# Designing a minibinder for an Hsp90 activator homologue domain

A tyrosine on one of the target's strands sits in the middle of this site, with hydrophobic residues on one side and a glycine-rich turn on the other. The target is an Activator of Hsp90 ATPase homologue 1/2-like C-terminal domain-containing protein, and the binder has 74 residues.

Target: MAEKTPLHFVFYIAAPPERVWEGFVSAESNRILFMGAELEVDLKPGGSMNWVGPGADGKRVTYVRGEVLQSEPPKRLQYTFALGSSSKISRVTVELVPETEATRVSVTHDQWAEDDDAYASSADGWPRILSRLKTLIETGKTFKPH

Starting binder: GYEGITVEELRKKKEEYATKINLTAEELIEIVRVVNKREGEERKEMIEILNEIMSIAFMYGLFEKIEKIREVFQ

Co-folded model of the target and the binder:
Amino acid sequence: MAEKTPLHFVFYIAAPPERVWEGFVSAESNRILFMGAELEVDLKPGGSMNWVGPGADGKRVTYVRGEVLQSEPPKRLQYTFALGSSSKISRVTVELVPETEATRVSVTHDQWAEDDDAYASSADGWPRILSRLKTLIETGKTFKPH
Amino acid sequence: GYEGITVEELRKKKEEYATKINLTAEELIEIVRVVNKREGEERKEMIEILNEIMSIAFMYGLFEKIEKIREVFQ
């Protein structure tokens, strides 16, 4: 059984932690970042955290499903993560630490099951979506996805 | 391309997409066109697999291409 290396991303956003938190969890930010897919979330331990949109035929599809493990706004969010049809579950931890003129953002995506279909796509996708998030927060709009 | 692809072969193709860093809209659209030509239970199973492929594409950040797939689907 091969274990996948945790994914770690650290970067800085020129905004207070409360603003960065909203960027991660608000419906509006997620709609912009994920091109109209909706984040449906109950931000308490045990609450669901699902990214939902129309599938190929227009019917409702859950692209990513999760459960909130910890929610300590504006400091820390931890949730489980699975592709919508997958039985393979991983874990995401977002930590926000205030600095003088920025918020230090840490995203850790770990506890990968062997051969999780989401690993390669997450490794490539996190830097892209986090860069778009940073731009959105700092300028009020963001650039097109790749 | 994909004209004669079976459900099992499409599922295997989905596994390839899980590791394919440089996915393109052209490849995804070609698959949708094949699904458009199928009927019955085969089509239903292929739509489920296509939705799984779209979840992987979602994680790669191919959101505009996901929208285009919906426009091509019949």
């Amino acid at each position: 059984m091969a274990e996948k290396t945790p994914l770690h991303f650290v970067f800085y956003i020129a905004a207070p932690p409360e603003r960065v938190w909203e960027g991660f969890v608000s419906a509006e930010s997620n709609r912009i970042l994920f091109m109209g897919a909706e984040l449906e979330v109950d931000l308490k331990p045990g609450g669901s955290m699902n990214w939902v949109g129309p599938g190929a035929d227009g019917k409702r599809v859950t692209y990513v499903r999760g459960e909130v493990l910890q929610s300590e706004p504006p400091k820390r969010l931890q949730y489980t993560f699975a592709l919508g049809s997958s039985s393979k579950i991983s874990r995401v931890t977002v930590e926000l630490v205030p600095e003088t003129e920025a918020t230090r953002v840490s995203v850790t995506h770990d506890q990968w099951a062997e051969d999780d279909d989401a690993y390669a796509s997450s490794a490539d996708g996190w830097p892209r979506i986090l860069s778009r998030l940073k731009t959105l927060i700092e300028t009020g709009k963001t650039f097109k996805p790749h | 391309g994909y004209e004669g692809i079976t459900v099992e072969e499409l599922r295997k193709k989905k596994e390839e997409y899980a590791t394919k860093i440089n996915l393109t809209a052209e490849e995804l659209i070609e698959i949708v066109r094949v699904v458009n030509k199928r009927e019955g239970e085969e089509r239903k199973e292929m739509i489920e697999i296509l939705n799984e492929i779209m979840s992987i594409a979602f994680m790669y950040g191919l959101f505009e291409k996901i929208e285009k797939i919906r426009e091509v689907f019949q």

All structures and outcomes here are computed rather than measured, with binding changes reflecting how a structure prediction model rates each variant's interface.

Initially, binder helix 3 sets F58 against that tyrosine, target Y63, and M59 against target V64 and F81. Helix 4 adds F63 and F73, while K14 in helix 1 pairs with target D117. Each step mutates the reference, meaning the best design so far. Residues belong to the binder unless labelled as the target's.

## Step 1: K14N, F63L

K14N with F63L is expected to reduce affinity sharply, so the starting design remains the reference. Neutral asparagine gives up the salt bridge to target D117. Leucine keeps target F34, M35 and P145 but loses target I129. New backbone hydrogen bonds to target H146 apparently cannot compensate.

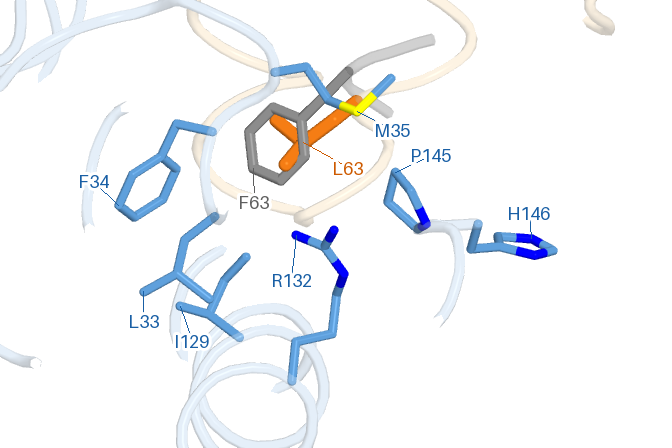
F63L near target F34, M35 and I129, with the old side chain gray, the new one orange and target residues blue. In every panel, a dashed line is a polar contact in that particular model; the text follows the consensus of the predictions, so the two can differ.

## Step 2: A18F, F63M

The A18F, F63M variant is a poorer predicted binder and is dropped. The larger F18 in helix 1 reaches target L83, but the nearby K14 salt bridge disappears. Methionine at 63, like leucine, misses target I129.

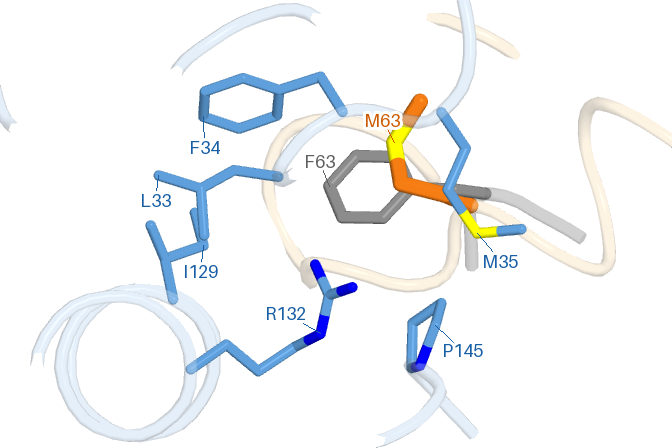
F63M beside target F34, M35 and I129.

## Step 3: I56P, F58R, L62F, E64Q

Together, I56P, F58R, L62F and E64Q score far below the reference, which stays. The binder shifts, and arginine abandons the phenylalanine's pocket (target F34, A37, W51, Y63 and V64) to pair with target D117. F62 loses target H146. A charge is an unlikely fit for that pocket, and proline may also distort helix 3.

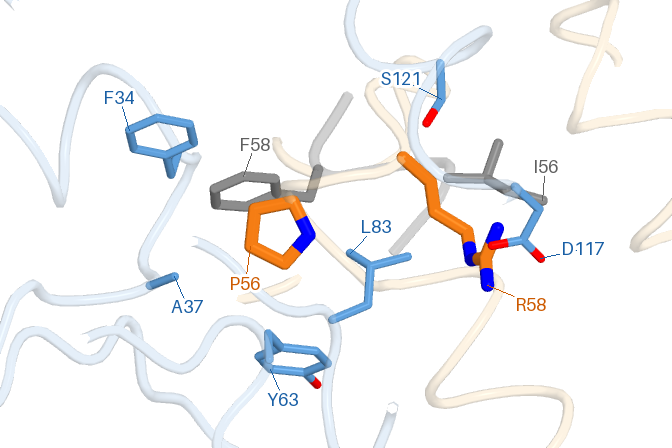
F58R and I56P with target F34, Y63 and D117, the old binder laid onto the new pose.

## Step 4: I47N, I56L, F58H, L62P

Combining I47N, I56L, F58H and L62P is computed to be strongly unfavorable, and none is kept. Histidine hydrogen-bonds to target Y63 but loses the rest of the original pocket. In the shifted pose, M59 also leaves target F81, S121 and S122. A smaller, more polar ring may anchor helix 3 less well.

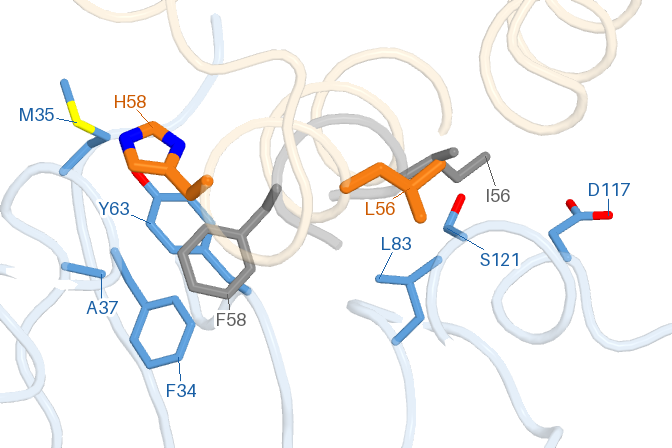
F58H and I56L near target M35, Y63 and L83.

## Step 5: G61M, R70A

G61M plus R70A is expected to enhance affinity and becomes the reference. Glycine, in the loop after helix 3, only grazes the target's C-terminus. Methionine reaches target M35, R128, I129, R132 and P145, and its backbone bonds to target H146. Alanine surrenders the arginine's hydrogen bonds to target P54 and Y63, so the newly filled space is the likelier source of the gain.

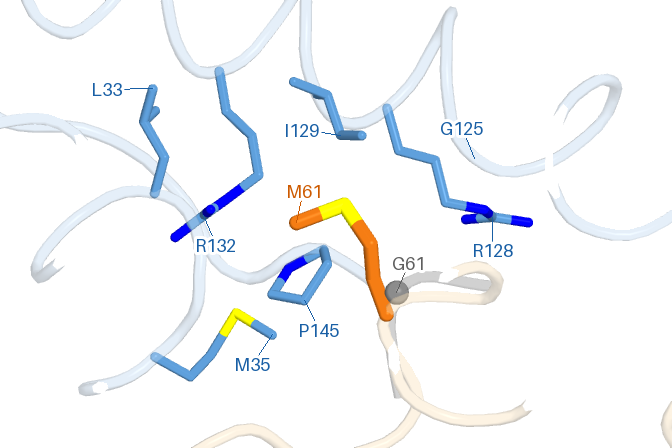
G61M among target M35, R128, I129 and R132.

## Step 6: M54P, F58W

M54P with F58W scores far below the reference and is discarded. The model cannot place this binder reliably, so there are no new contacts to interpret. Proline could disrupt helix 3 where methionine meets target G55, A56 and Y63, or tryptophan could overfill the pocket.

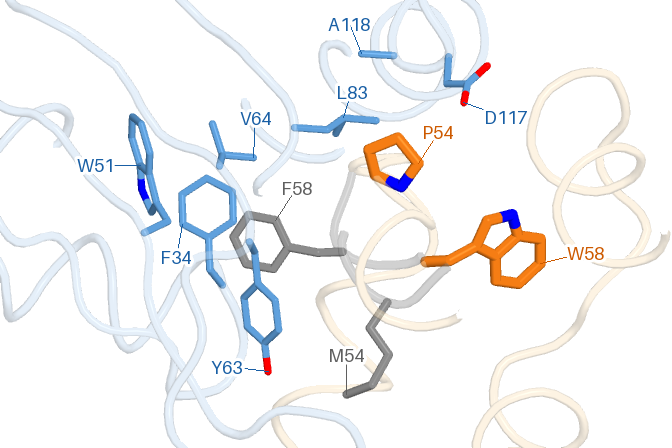
F58W and M54P near target F34, W51 and Y63, the variant laid onto the earlier design's pose.

## Step 7: E52Q, L62D

E52Q and L62D give a better predicted binder, and both carry forward. Before and after, position 52 only brushes target S85 and position 62 only brushes target H146, so their own contacts do not explain the gain. Elsewhere, F63 picks up target F34 and M35, and K20 meets target A120.

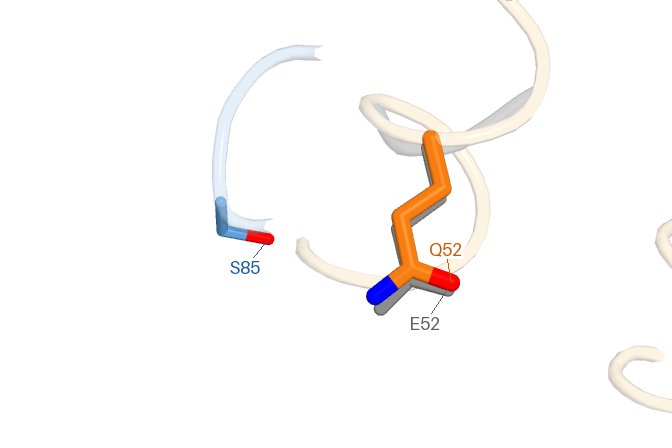
E52Q next to target S85.

## Step 8: Q52L, S55L, M59F, I66L

The set Q52L, S55L, M59F and I66L is expected to reduce affinity greatly and is not retained. Phenylalanine leaves the methionine's recess at target V64, F81 and S122 for target L83, D117 and A118, perhaps because a rigid ring cannot follow the flexible chain inside. L55 loses target L83, and the K14 salt bridge breaks.

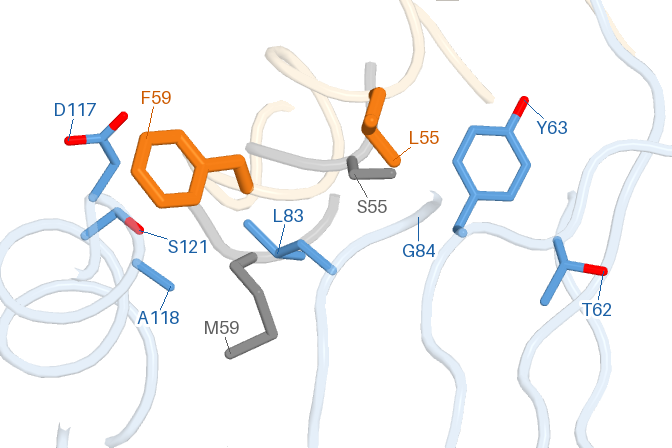
M59F and S55L with target Y63, L83 and D117.

## Step 9: E48H, F63V

With E48H and F63V, the design scores far below the reference, which stands. Histidine loses the glutamate's hydrogen bond to target S85. Short, branched valine keeps target M35 but not target F34, suggesting it lacks the ring's reach. K14 again parts from target D117.

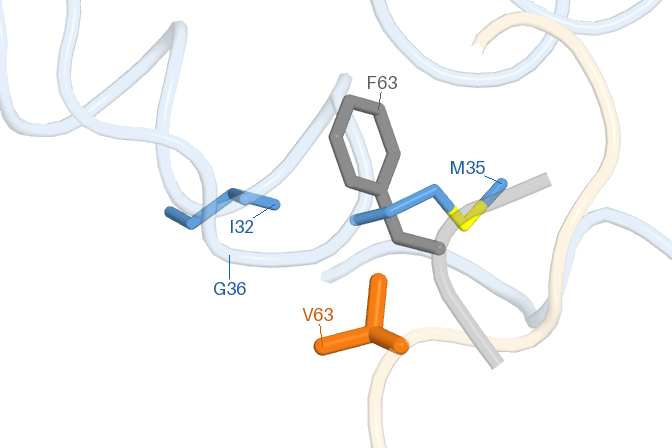
F63V near target I32, M35 and G36, the old binder laid onto the new pose.

## Step 10: I47H, M61L

I47H with M61L is computed to be unfavorable and is set aside. Histidine preserves the contacts with target A56 and D57. Leucine, however, loses target F34, R128, I129 and P145, along with the backbone bond to target H146. That points to position 61, where hydrophobicity alone seems insufficient without methionine's length and flexibility.

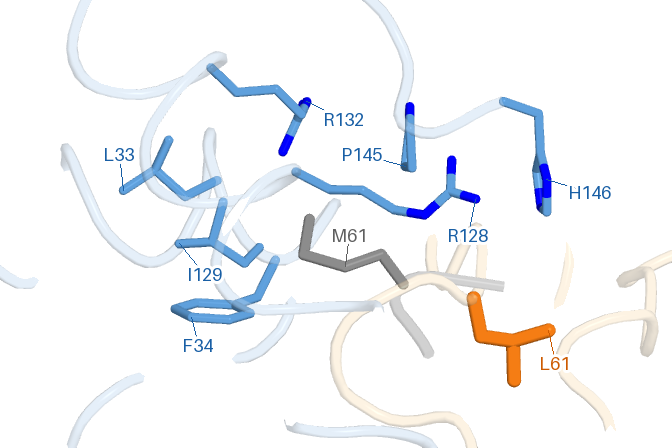
M61L near target R128, I129 and P145.

## Step 11: F58Y, F73Y

Adding hydroxyls through F58Y and F73Y yields a poorer predicted binder, so both phenylalanines stay. Y73 retains its contacts and gains a hydrogen bond to the target A56 backbone. Y58 gains target A37 but loses target W51 and V64, plausibly because the hydroxyl fits badly in a nonpolar pocket.

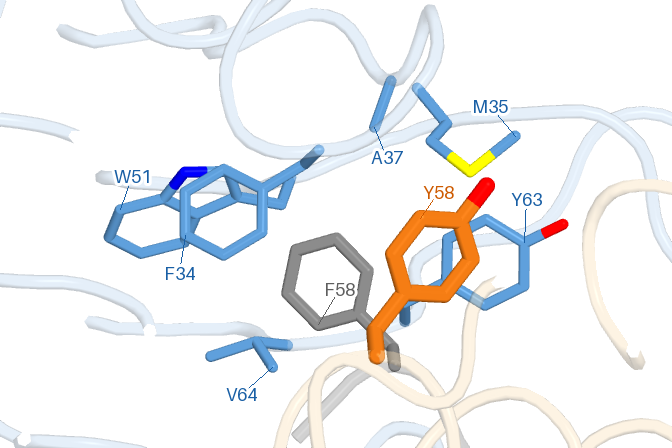
F58Y among target F34, W51, Y63 and V64.

## Step 12: T19E, M54L, S55A, I69V

T19E, M54L, S55A and I69V together score above the reference and replace it. Leucine still covers target G55 and A56. Alanine stays against target Y63 and L83, though without the serine's hydrogen bond. Positions 19 and 69 make little or no contact. Nearby, Q52 gains hydrogen bonds to the backbone of target L83 and S85. Helix-friendly alanine may help seat helix 3, but no mutation is isolated.

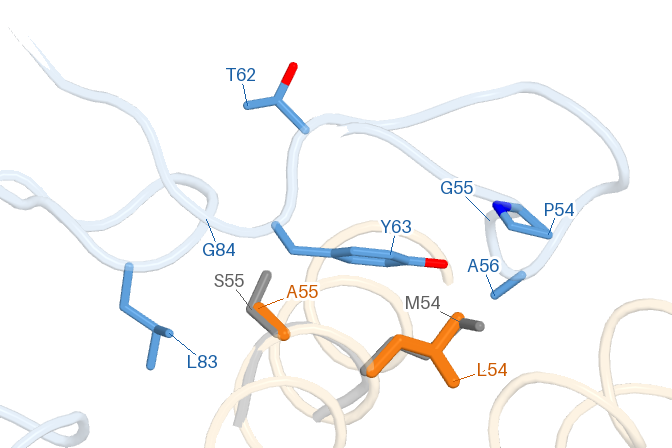
M54L and S55A beside target G55, A56, Y63 and L83.

## Step 13: A55L, V69Y

A55L with V69Y is expected to reduce affinity substantially and is dropped. Both add contacts: leucine reaches target G84, and tyrosine bonds to the backbone of target G55 and A56. Yet N51 loses target V61, and Q52 loses its bond to target L83. The extra bulk may push neighbors out of position.

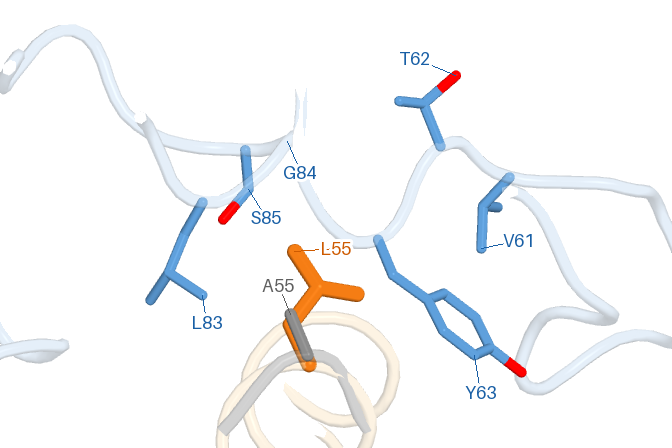
A55L near target Y63, L83 and G84.

## Step 14: I56N, Y60E

The I56N, Y60E pair scores below the reference, which is unchanged. Both new side chains hydrogen-bond to target S121. However, glutamate puts a negative charge beside target D124, where the tyrosine ring rested, and the backbone bond to target H146 disappears. Repulsion may outweigh the new bonds.

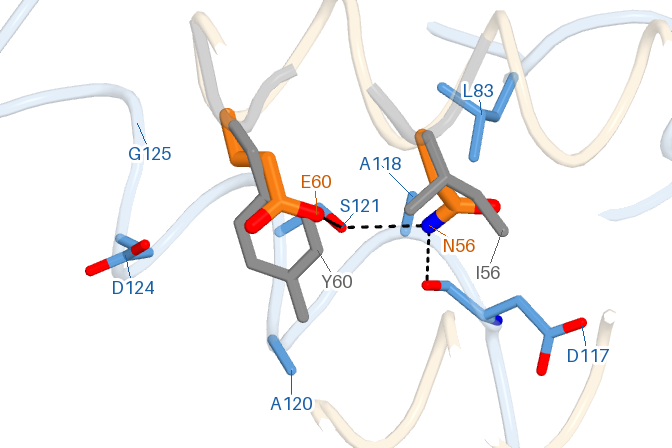
Y60E and I56N with target D117, S121 and D124.

## Step 15: Q52E, L54Q, A55S, D62L

Q52E, L54Q, A55S and D62L make a much poorer predicted binder, and none carries forward. Q54 and S55 gain hydrogen bonds to the target backbone, and L62 contacts target H146. But glutamate, lacking glutamine's amide donor, loses the bonds to the backbone of target L83 and S85. M61 also loses target R132 and H146. Three of these mutations restore starting residues, so the drop may partly reflect undoing earlier gains.

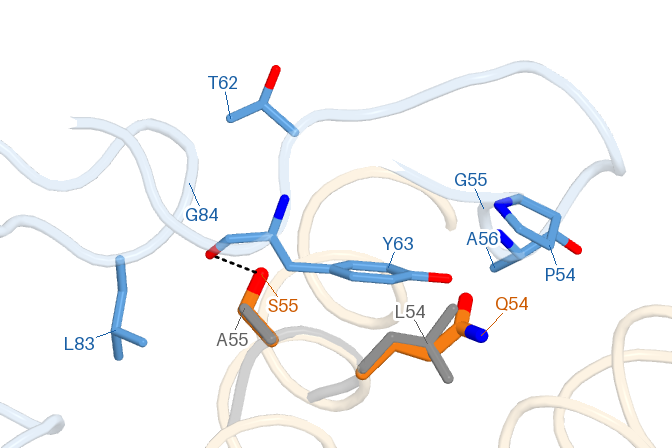
L54Q and A55S near target G55, A56 and Y63.

## Step 16: A70E, F73N

A70E plus F73N is computed to be highly unfavorable, leaving the reference in place. Asparagine loses the ring's hold on target A56, D57 and G58, and the binder shifts. Glutamate trades target P54 for target G58 and the acidic target D57. Helix 4 probably needs a broad side chain over this turn, and the added charge may hurt too.

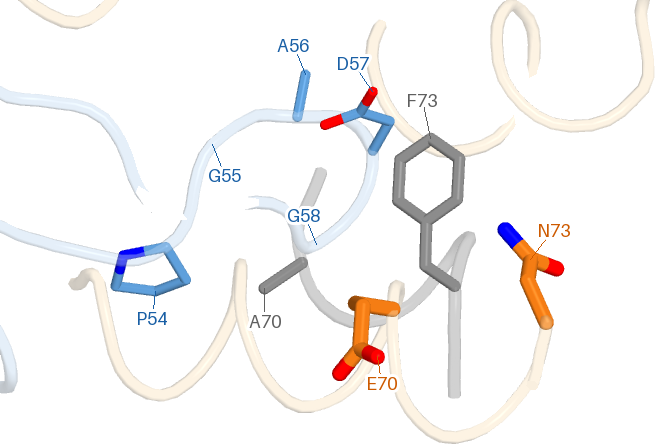
F73N and A70E along the target turn from P54 to G58.

## Step 17: N51V, M61V

Introducing N51V and M61V is expected to reduce affinity markedly, so neither is kept. Valine at 51 loses both the hydrogen bond to the target A56 backbone and the contact with target V61. At 61, valine still touches target R128, I129 and P145 but loses target F34, R132 and H146, consistent with a need for reach.

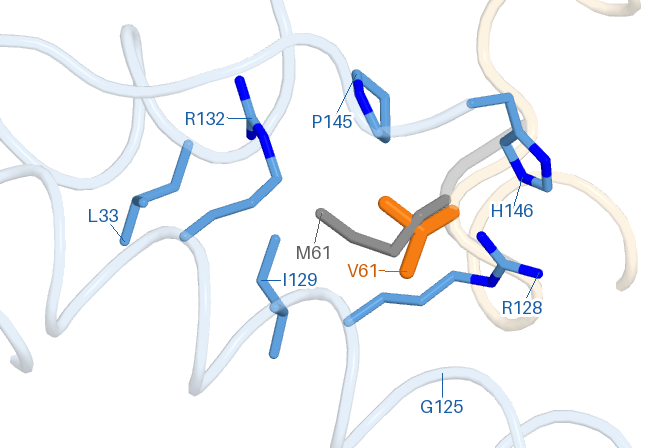
M61V beside target R128, I129 and R132.

## Step 18: Q52Y, A55Y, I56N, Y60V

The Q52Y, A55Y, I56N, Y60V variant scores far below the reference and is discarded. Y55 spreads from target V61 to target S85, while Y52 loses the glutamine's hydrogen bonds. N56 bonds to target S121 and V60 keeps the tyrosine's partners, but K14 and A18 leave target D117. Crowding around 52 and 55 is a plausible cause.

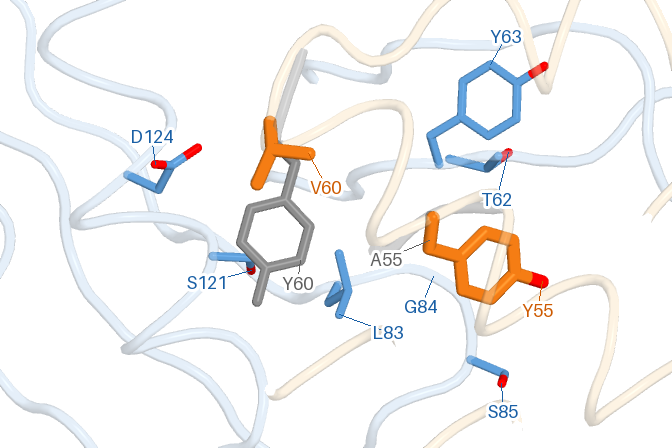
A55Y and Y60V with target Y63, L83, S121 and D124.

## What this target wants from a binder

The best design comes from step 12 and carries T19E, E52Q, M54L, S55A, G61M, L62D, I69V and R70A. It is a far better predicted binder than the start, with a confidently modelled interface.

Final binder: GYEGITVEELRKKKEEYAEKINLTAEELIEIVRVVNKREGEERKEMIEILNQILAIAFMYMDFEKIEKVAEVFQ

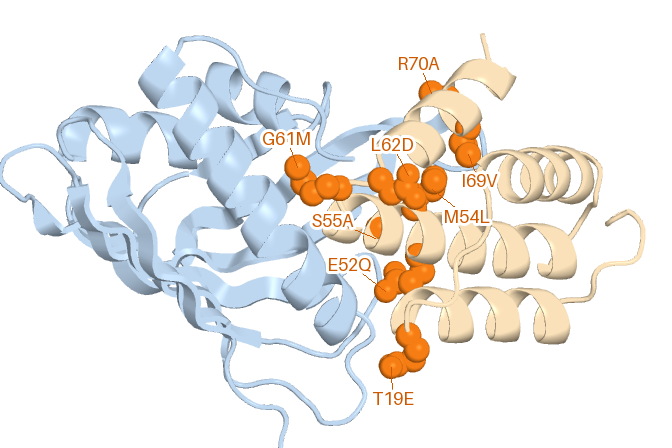
The final complex, with the target pale blue, the binder pale orange and side chains that differ from the start as orange spheres.

Every step changes more than one residue, so preferences at single positions are inferences. The predictions favor a hydrophobic core: phenylalanine at 58 against target F34, W51, Y63 and V64, flexible methionine at 59 toward target F81, another methionine at 61 along target R128, I129 and R132, and phenylalanine at 63 on target F34 and M35.

Around that core, they favor amides at 51 and 52 that bond to the target backbone, a small residue at 55, tyrosine at 60, a ring at 73 over the target's A56 to G58 turn, and K14 paired with target D117.

They disfavor proline in helix 3, polar or larger replacements at 58, branched residues at 61, bulk at 55, and acidic side chains beside target D57 or D124. Extra hydrogen bonds or contacts rarely improve predicted binding when existing anchors are lost in exchange.